Client: What chemical problem does this site on the PTS EIIA type-4 domain-containing protein from Erysipelotrichaceae pose for a minibinder?

Consultant: It mixes greasy side chains with acidic and polar ones, so a binder must cover hydrophobic surface while leaving polar groups a partner or access to water. All structures and outcomes here are computed, not measured.

Client: The target sequence is: MTGIIITGYGKFAEGLKDALEAVTGPAENIETVSFSQNDTEELFNTRLQDAINHLKGCSSILFLCDMTGGIPYRLATQNAEQMESEVLAGINLGMLVESSISRQFTLDVHALAEQVLNIGRDQVERFAMNS

The 94-residue starting binder, our first template, is: RSLRERAREIYDDFGDDLDEVLAEGGVKKIGDPRMSDETARRIEDRALEAKDRLKEILSPRQRELLDSMARHAQDPGALVVIVEQFARGIIASQ

A model of the two together, with the target as the first chain:
Amino acid sequence: MTGIIITGYGKFAEGLKDALEAVTGPAENIETVSFSQNDTEELFNTRLQDAINHLKGCSSILFLCDMTGGIPYRLATQNAEQMESEVLAGINLGMLVESSISRQFTLDVHALAEQVLNIGRDQVERFAMNS
Amino acid sequence: RSLRERAREIYDDFGDDLDEVLAEGGVKKIGDPRMSDETARRIEDRALEAKDRLKEILSPRQRELLDSMARHAQDPGALVVIVEQFARGIIASQ
């Protein structure tokens, strides 16, 4: 099964996991790693590696990052190069729900990442009251 | 018939049922602020029917997960997402 690491600035990761569990109930093999105001890159990377180690029973890791170009994204991509993984950024709750469910069916993390990315794009819309 | 074909049928039938319920309720989408409680209840009923059909083709562990997630769903919209994603998960994995 693919393990999931949610990472981002502030409480993004914890907040998104909390929202997932409000929708689906408790979920296993999902780690959160936050970059907070008092962090250094070194301390953050240590926690990221700890989260990877907690998922060592998983066949692969899907990294779900708040945004491109930030410290969480950059460190996630650096670690991802050393393992069977994919890294997605600009994520939303729909992507996390999709990841949590579809990993039960799709074993290949590369195929899973494609599915999750497609769903994430579909979740971004503008409500059209009168069209 | 393959699992993909059976899951596709369930998914398509569910989509058709939702479209009909929404149209009869005078709204275009789940979550429309004008959606009545009756329309919400009918959406929930259709989602539970689709869930039961999916359980016929899911493994015991997948059934338990689907039931657990559906039980935690706090509104018909959340339930629809869960049911749709299980069906899509089967389809995509084939």

Binder Ala78, in helix 4, only grazes target Val23. What does Ala78Lys do?

Consultant: It is predicted to be neutral. The lysine rests against Val23 and hydrogen-bonds to the backbone of target Ala22, but these additions bring no evident gain, so alanine stays.

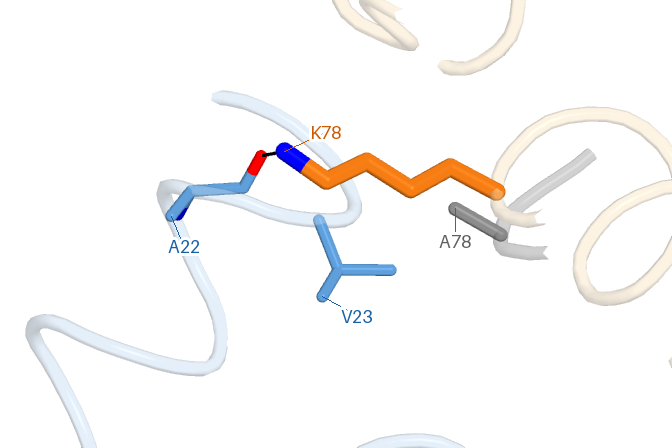
Ala78Lys beside target Ala22 and Val23, with the old side chain in gray, the new one in orange and target residues in blue. Throughout, dashed lines are the polar contacts of just the one model drawn; the description keeps to bonds found in a majority of the models.

Client: Further along helix 4, Gly89 makes scant contact with target Phe105. How does Gly89Ala fare?

Consultant: It is predicted to improve binding, and this mutant becomes the template. The added methyl sits against target Ser102 and Phe105. It probably fills a small gap, and alanine also suits a helix better than flexible glycine does.

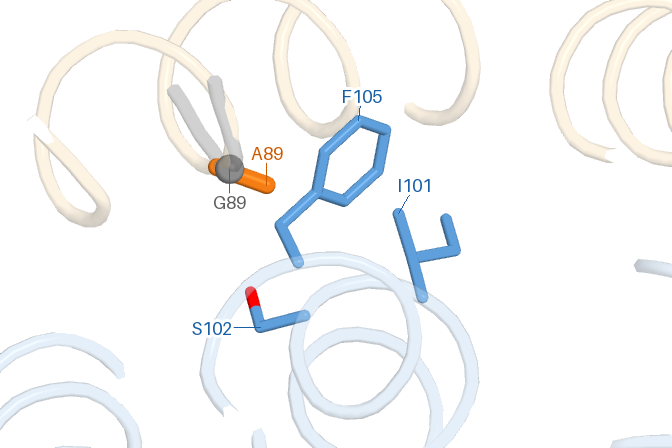
Gly89Ala with target Ile101, Ser102 and Phe105.

Client: Ala92, on the same helix, lies against target Gln115. What about Ala92Leu?

Consultant: The mutant ranks about level with the template and is set aside. Leucine meets the same glutamine and finds no new partner, so its extra hydrophobic surface may have little to cover.

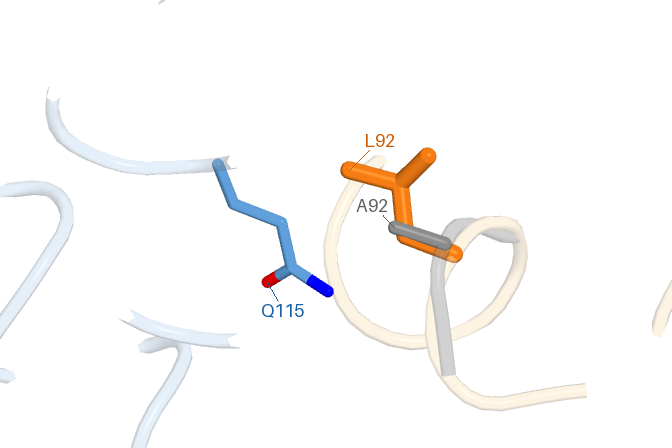
Ala92Leu next to target Gln115.

Client: In helix 3, Gln62 touches target Phe105. Does Gln62His change anything?

Consultant: It is predicted to be tolerated, without a gain, so we keep glutamine. Histidine retains the Phe105 contact, leans on target Gln104 and hydrogen-bonds to its backbone, while binder Lys28 settles against target Ser131. The added contacts leave the unchanged ranking unexplained.

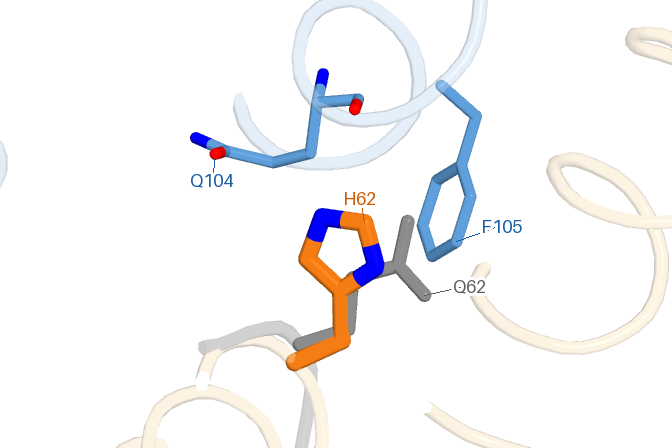
Gln62His with target Gln104 and Phe105.

Client: Back at Ala78, with its faint touch on target Val23, how about Ala78Asn?

Consultant: This is expected neither to help nor to hurt, and the template stands. Asparagine makes fuller contact with Val23, and binder Lys28 again lies against target Ser131. With alanine, lysine and asparagine ranking alike, position 78 seems undemanding.

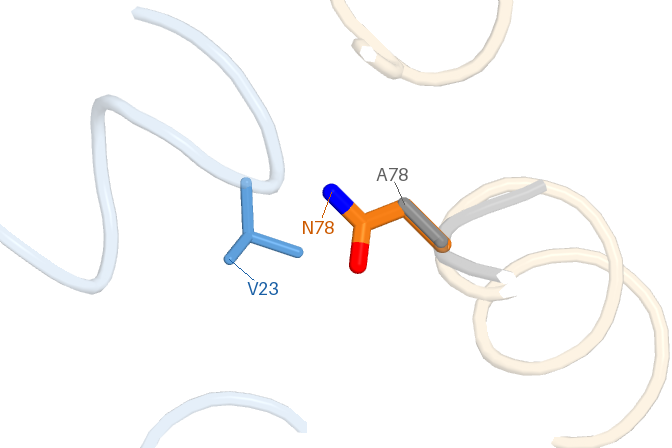
Ala78Asn beside target Val23.

Client: Phe86 in helix 4 covers target Ile101 and Phe105. What happens with Phe86Tyr?

Consultant: The prediction is neutral, and phenylalanine stays. Tyrosine preserves that packing and also touches and hydrogen-bonds to target Gln104. The shared ring probably does the work, while the new bond may only repay the cost of taking the hydroxyl out of water.

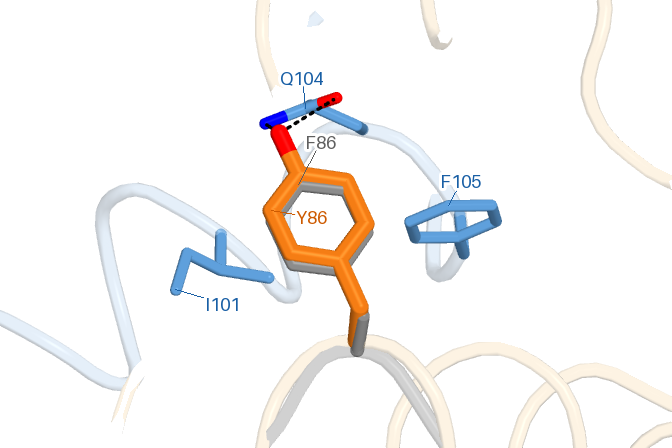
Phe86Tyr among target Ile101, Gln104 and Phe105.

Client: Lys28, in a binder loop, just brushes target Ser131 in this template. And Lys28Ser?

Consultant: It ranks much the same and is not adopted. Serine has no lasting contact with the target, which suggests that the lysine contributes little at this flexible end of the target chain.

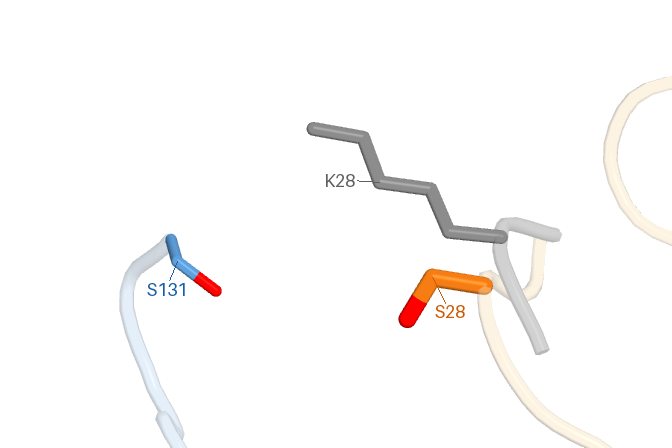
Lys28Ser near target Ser131.

Client: Gln85 in helix 4 hydrogen-bonds to target Glu98 and lies against both it and Ile101. What is the forecast for Gln85Ala?

Consultant: It is predicted to be strongly beneficial, and we carry it forward alongside Ala89. Alanine keeps the Ile101 contact but gives up Glu98, which now forms a salt bridge with binder Arg88. Binder Ala92 eases away from target Gln115. My inference is that glutamine was in the way, and removing it lets the acid pair with a charged partner.

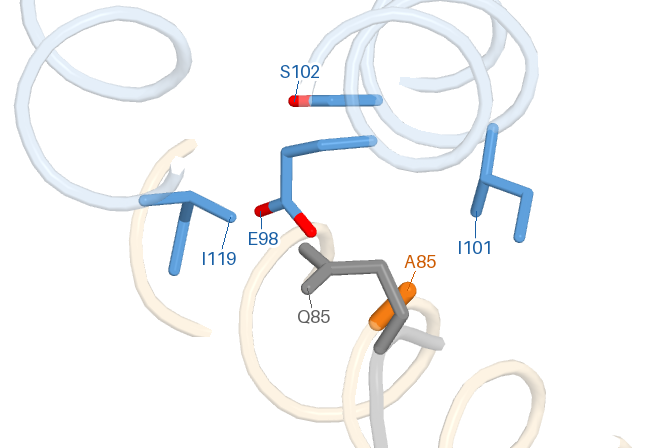
Gln85Ala with target Glu98, Ile101, Ser102 and Ile119.

Client: Ala89 sits against target Ser102 and Phe105. How does Ala89Phe compare?

Consultant: It ranks far lower, so alanine remains. The ring touches both residues and reaches target Thr106, but binder Leu58, Ile90 and Ser93 all lose contact with Phe105. A space that suits a methyl is apparently too small for a ring, which disrupts the packing around it.

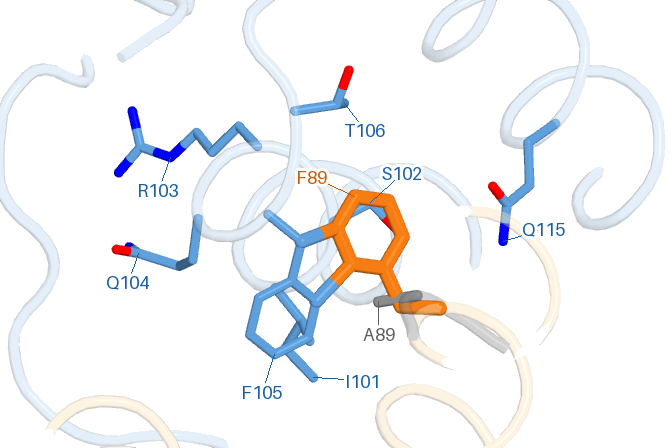
Ala89Phe amid target Ile101, Ser102, Phe105 and Thr106.

Client: Gln62 still touches target Phe105. What does Gln62His do now that the template carries Ala85?

Consultant: Once more it is predicted to be neutral and is left out. Histidine again contacts target Gln104 and Phe105 and bonds to the Gln104 backbone. Either polar side chain seems adequate here, on both templates.

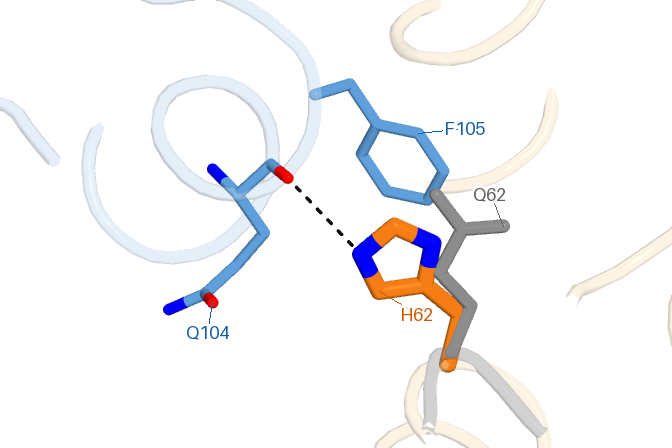
Gln62His on the Ala85 template, with target Gln104 and Phe105.

Client: Leu58, in the loop before helix 3, also rests on target Phe105. What about Leu58Trp?

Consultant: That is expected to hurt badly, and leucine is retained. Tryptophan still touches Phe105, so the contacts alone do not explain the drop. Its large, rigid ring may be hard to accommodate among the binder side chains gathered there.

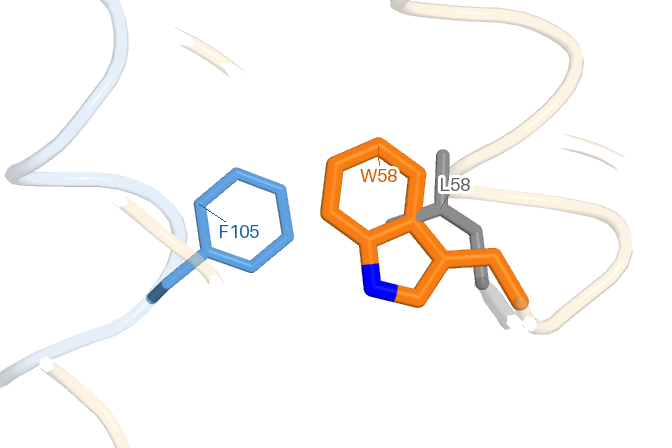
Leu58Trp beside target Phe105.

Client: Ile90 meets target Phe105 from helix 4. How does Ile90Phe rank?

Consultant: About the same as the template, which keeps isoleucine. The new ring maintains the Phe105 contact. This position appears to have room for either hydrophobic shape, with no extra reward for an aromatic one.

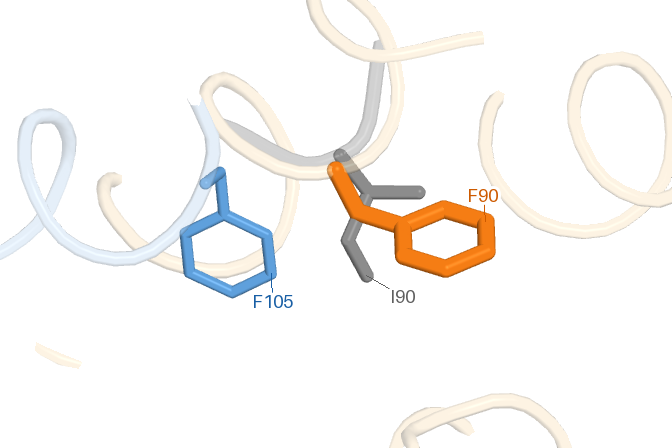
Ile90Phe beside target Phe105.

Client: Ala85 lies against target Ile101. What follows from Ala85Pro?

Consultant: It is predicted to be severely damaging, so we stay with alanine. Proline touches Ile101 and also target Glu98, but it lacks the backbone NH that a helix needs for hydrogen bonding. It probably distorts helix 4, which supplies much of the interface.

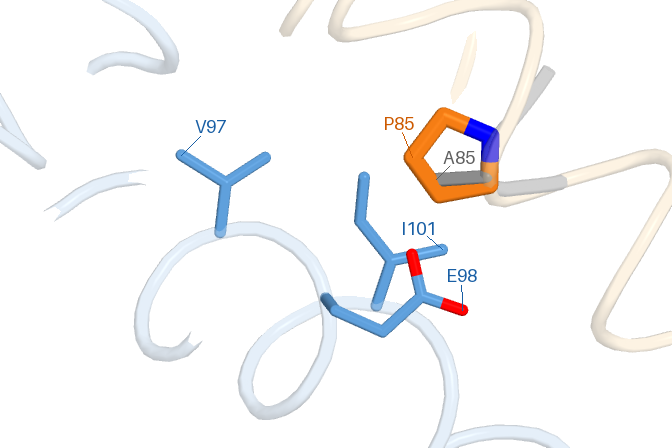
Ala85Pro with target Val97, Glu98 and Ile101.

Client: In the current template, Lys28 lies against target Ser131 and hydrogen-bonds to its backbone. What about Lys28Pro?

Consultant: It is predicted to be tolerated, though no better, and lysine stays. Proline loses the bond and scarcely reaches Ser131. As with serine, the loss seems to cost little, and a loop can often accept proline more readily than a helix can.

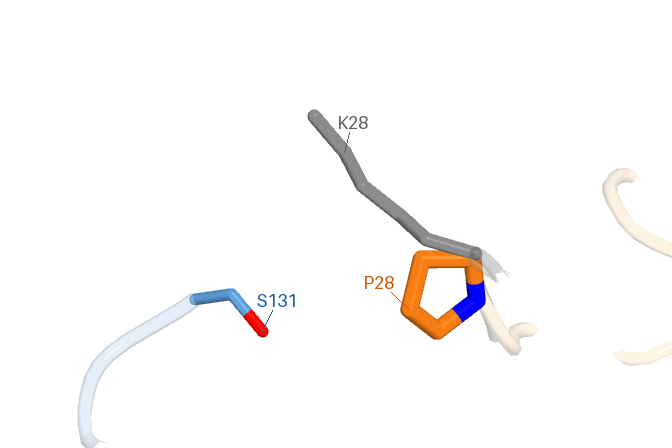
Lys28Pro near target Ser131.

Client: Arg88 in helix 4 forms a salt bridge with target Glu98 and rests on Ile119. How does Arg88Lys do?

Consultant: It is predicted to impair binding, so arginine is kept. The salt bridge disappears and the Ile119 contact fades, although binder Ala92 regains its contact with target Gln115. Positive charge alone seems insufficient: arginine's reach and flat guanidinium probably let it engage the acid and the isoleucine together.

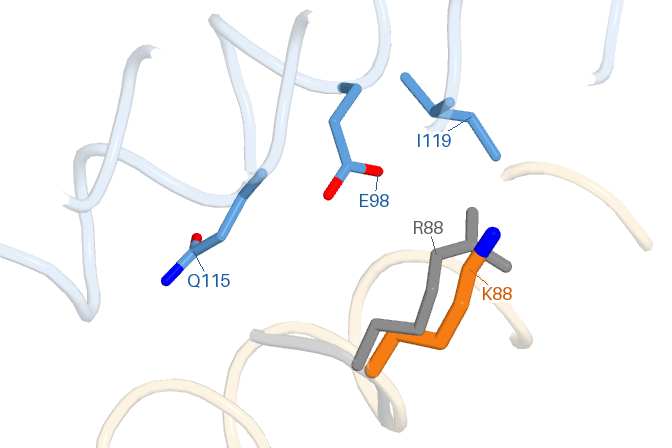
Arg88Lys with target Glu98, Gln115 and Ile119.

Client: Returning to Phe86, which covers target Ile101 and Phe105, what does Phe86Glu do?

Consultant: It is predicted to be highly deleterious and is dropped. Glutamate touches Phe105 but loses Ile101, and binder Leu65 parts from target Gln104. Tyrosine kept the ring and was tolerated, whereas glutamate puts a charge against a greasy surface, likely at a steep cost in lost hydration.

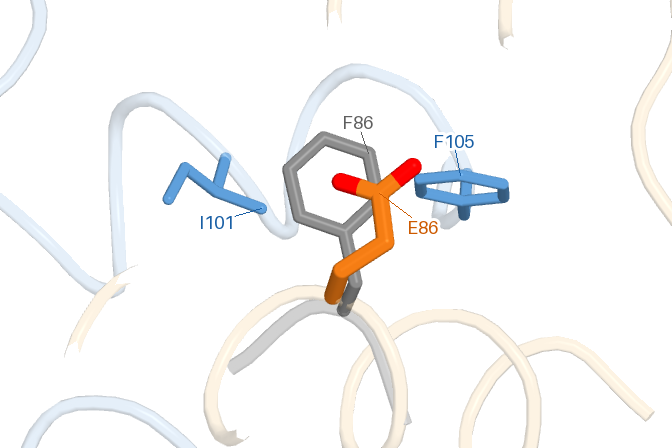
Phe86Glu with target Ile101 and Phe105.

Client: Ala92 now only skims target Gln115. And Ala92Asn?

Consultant: The ranking hardly moves, so the template is unchanged. Asparagine comes up against Gln115, but as with leucine, touching that residue appears to count for little.

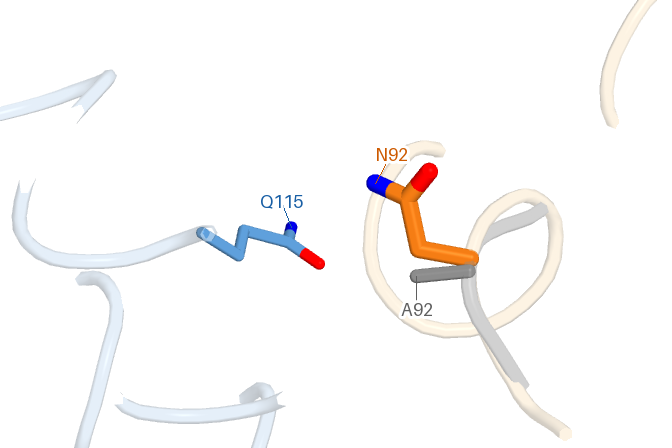
Ala92Asn next to target Gln115.

Client: Which design comes out best overall?

Consultant: Gln85Ala + Gly89Ala, which ranks far higher than the starting binder and has a confidently predicted interface. Its sequence is: RSLRERAREIYDDFGDDLDEVLAEGGVKKIGDPRMSDETARRIEDRALEAKDRLKEILSPRQRELLDSMARHAQDPGALVVIVEAFARAIIASQ

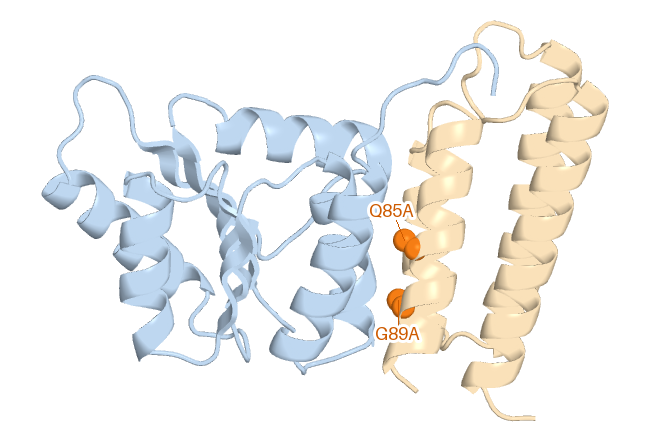
The final complex, with the target in pale blue, the binder in pale orange and the side chains of Gln85Ala + Gly89Ala as orange spheres.

Client: So what does this target want from a binder?

Consultant: The predictions favor close hydrophobic packing around target Ile101 and Phe105. On the binder, that means an aromatic ring at 86, leucine at 58, isoleucine or phenylalanine at 90, and small, helix-friendly alanines at 85 and 89. They also favor arginine at 88, pairing with target Glu98 and resting on Ile119.

Binder positions 28, 62, 78 and 92 look permissive, and extra hydrogen bonds at 62, 78 and 86 bring no predicted gain. The models argue against bulky rings at 58 and 89, glutamine or proline at 85, negative charge at 86, and lysine in place of Arg88.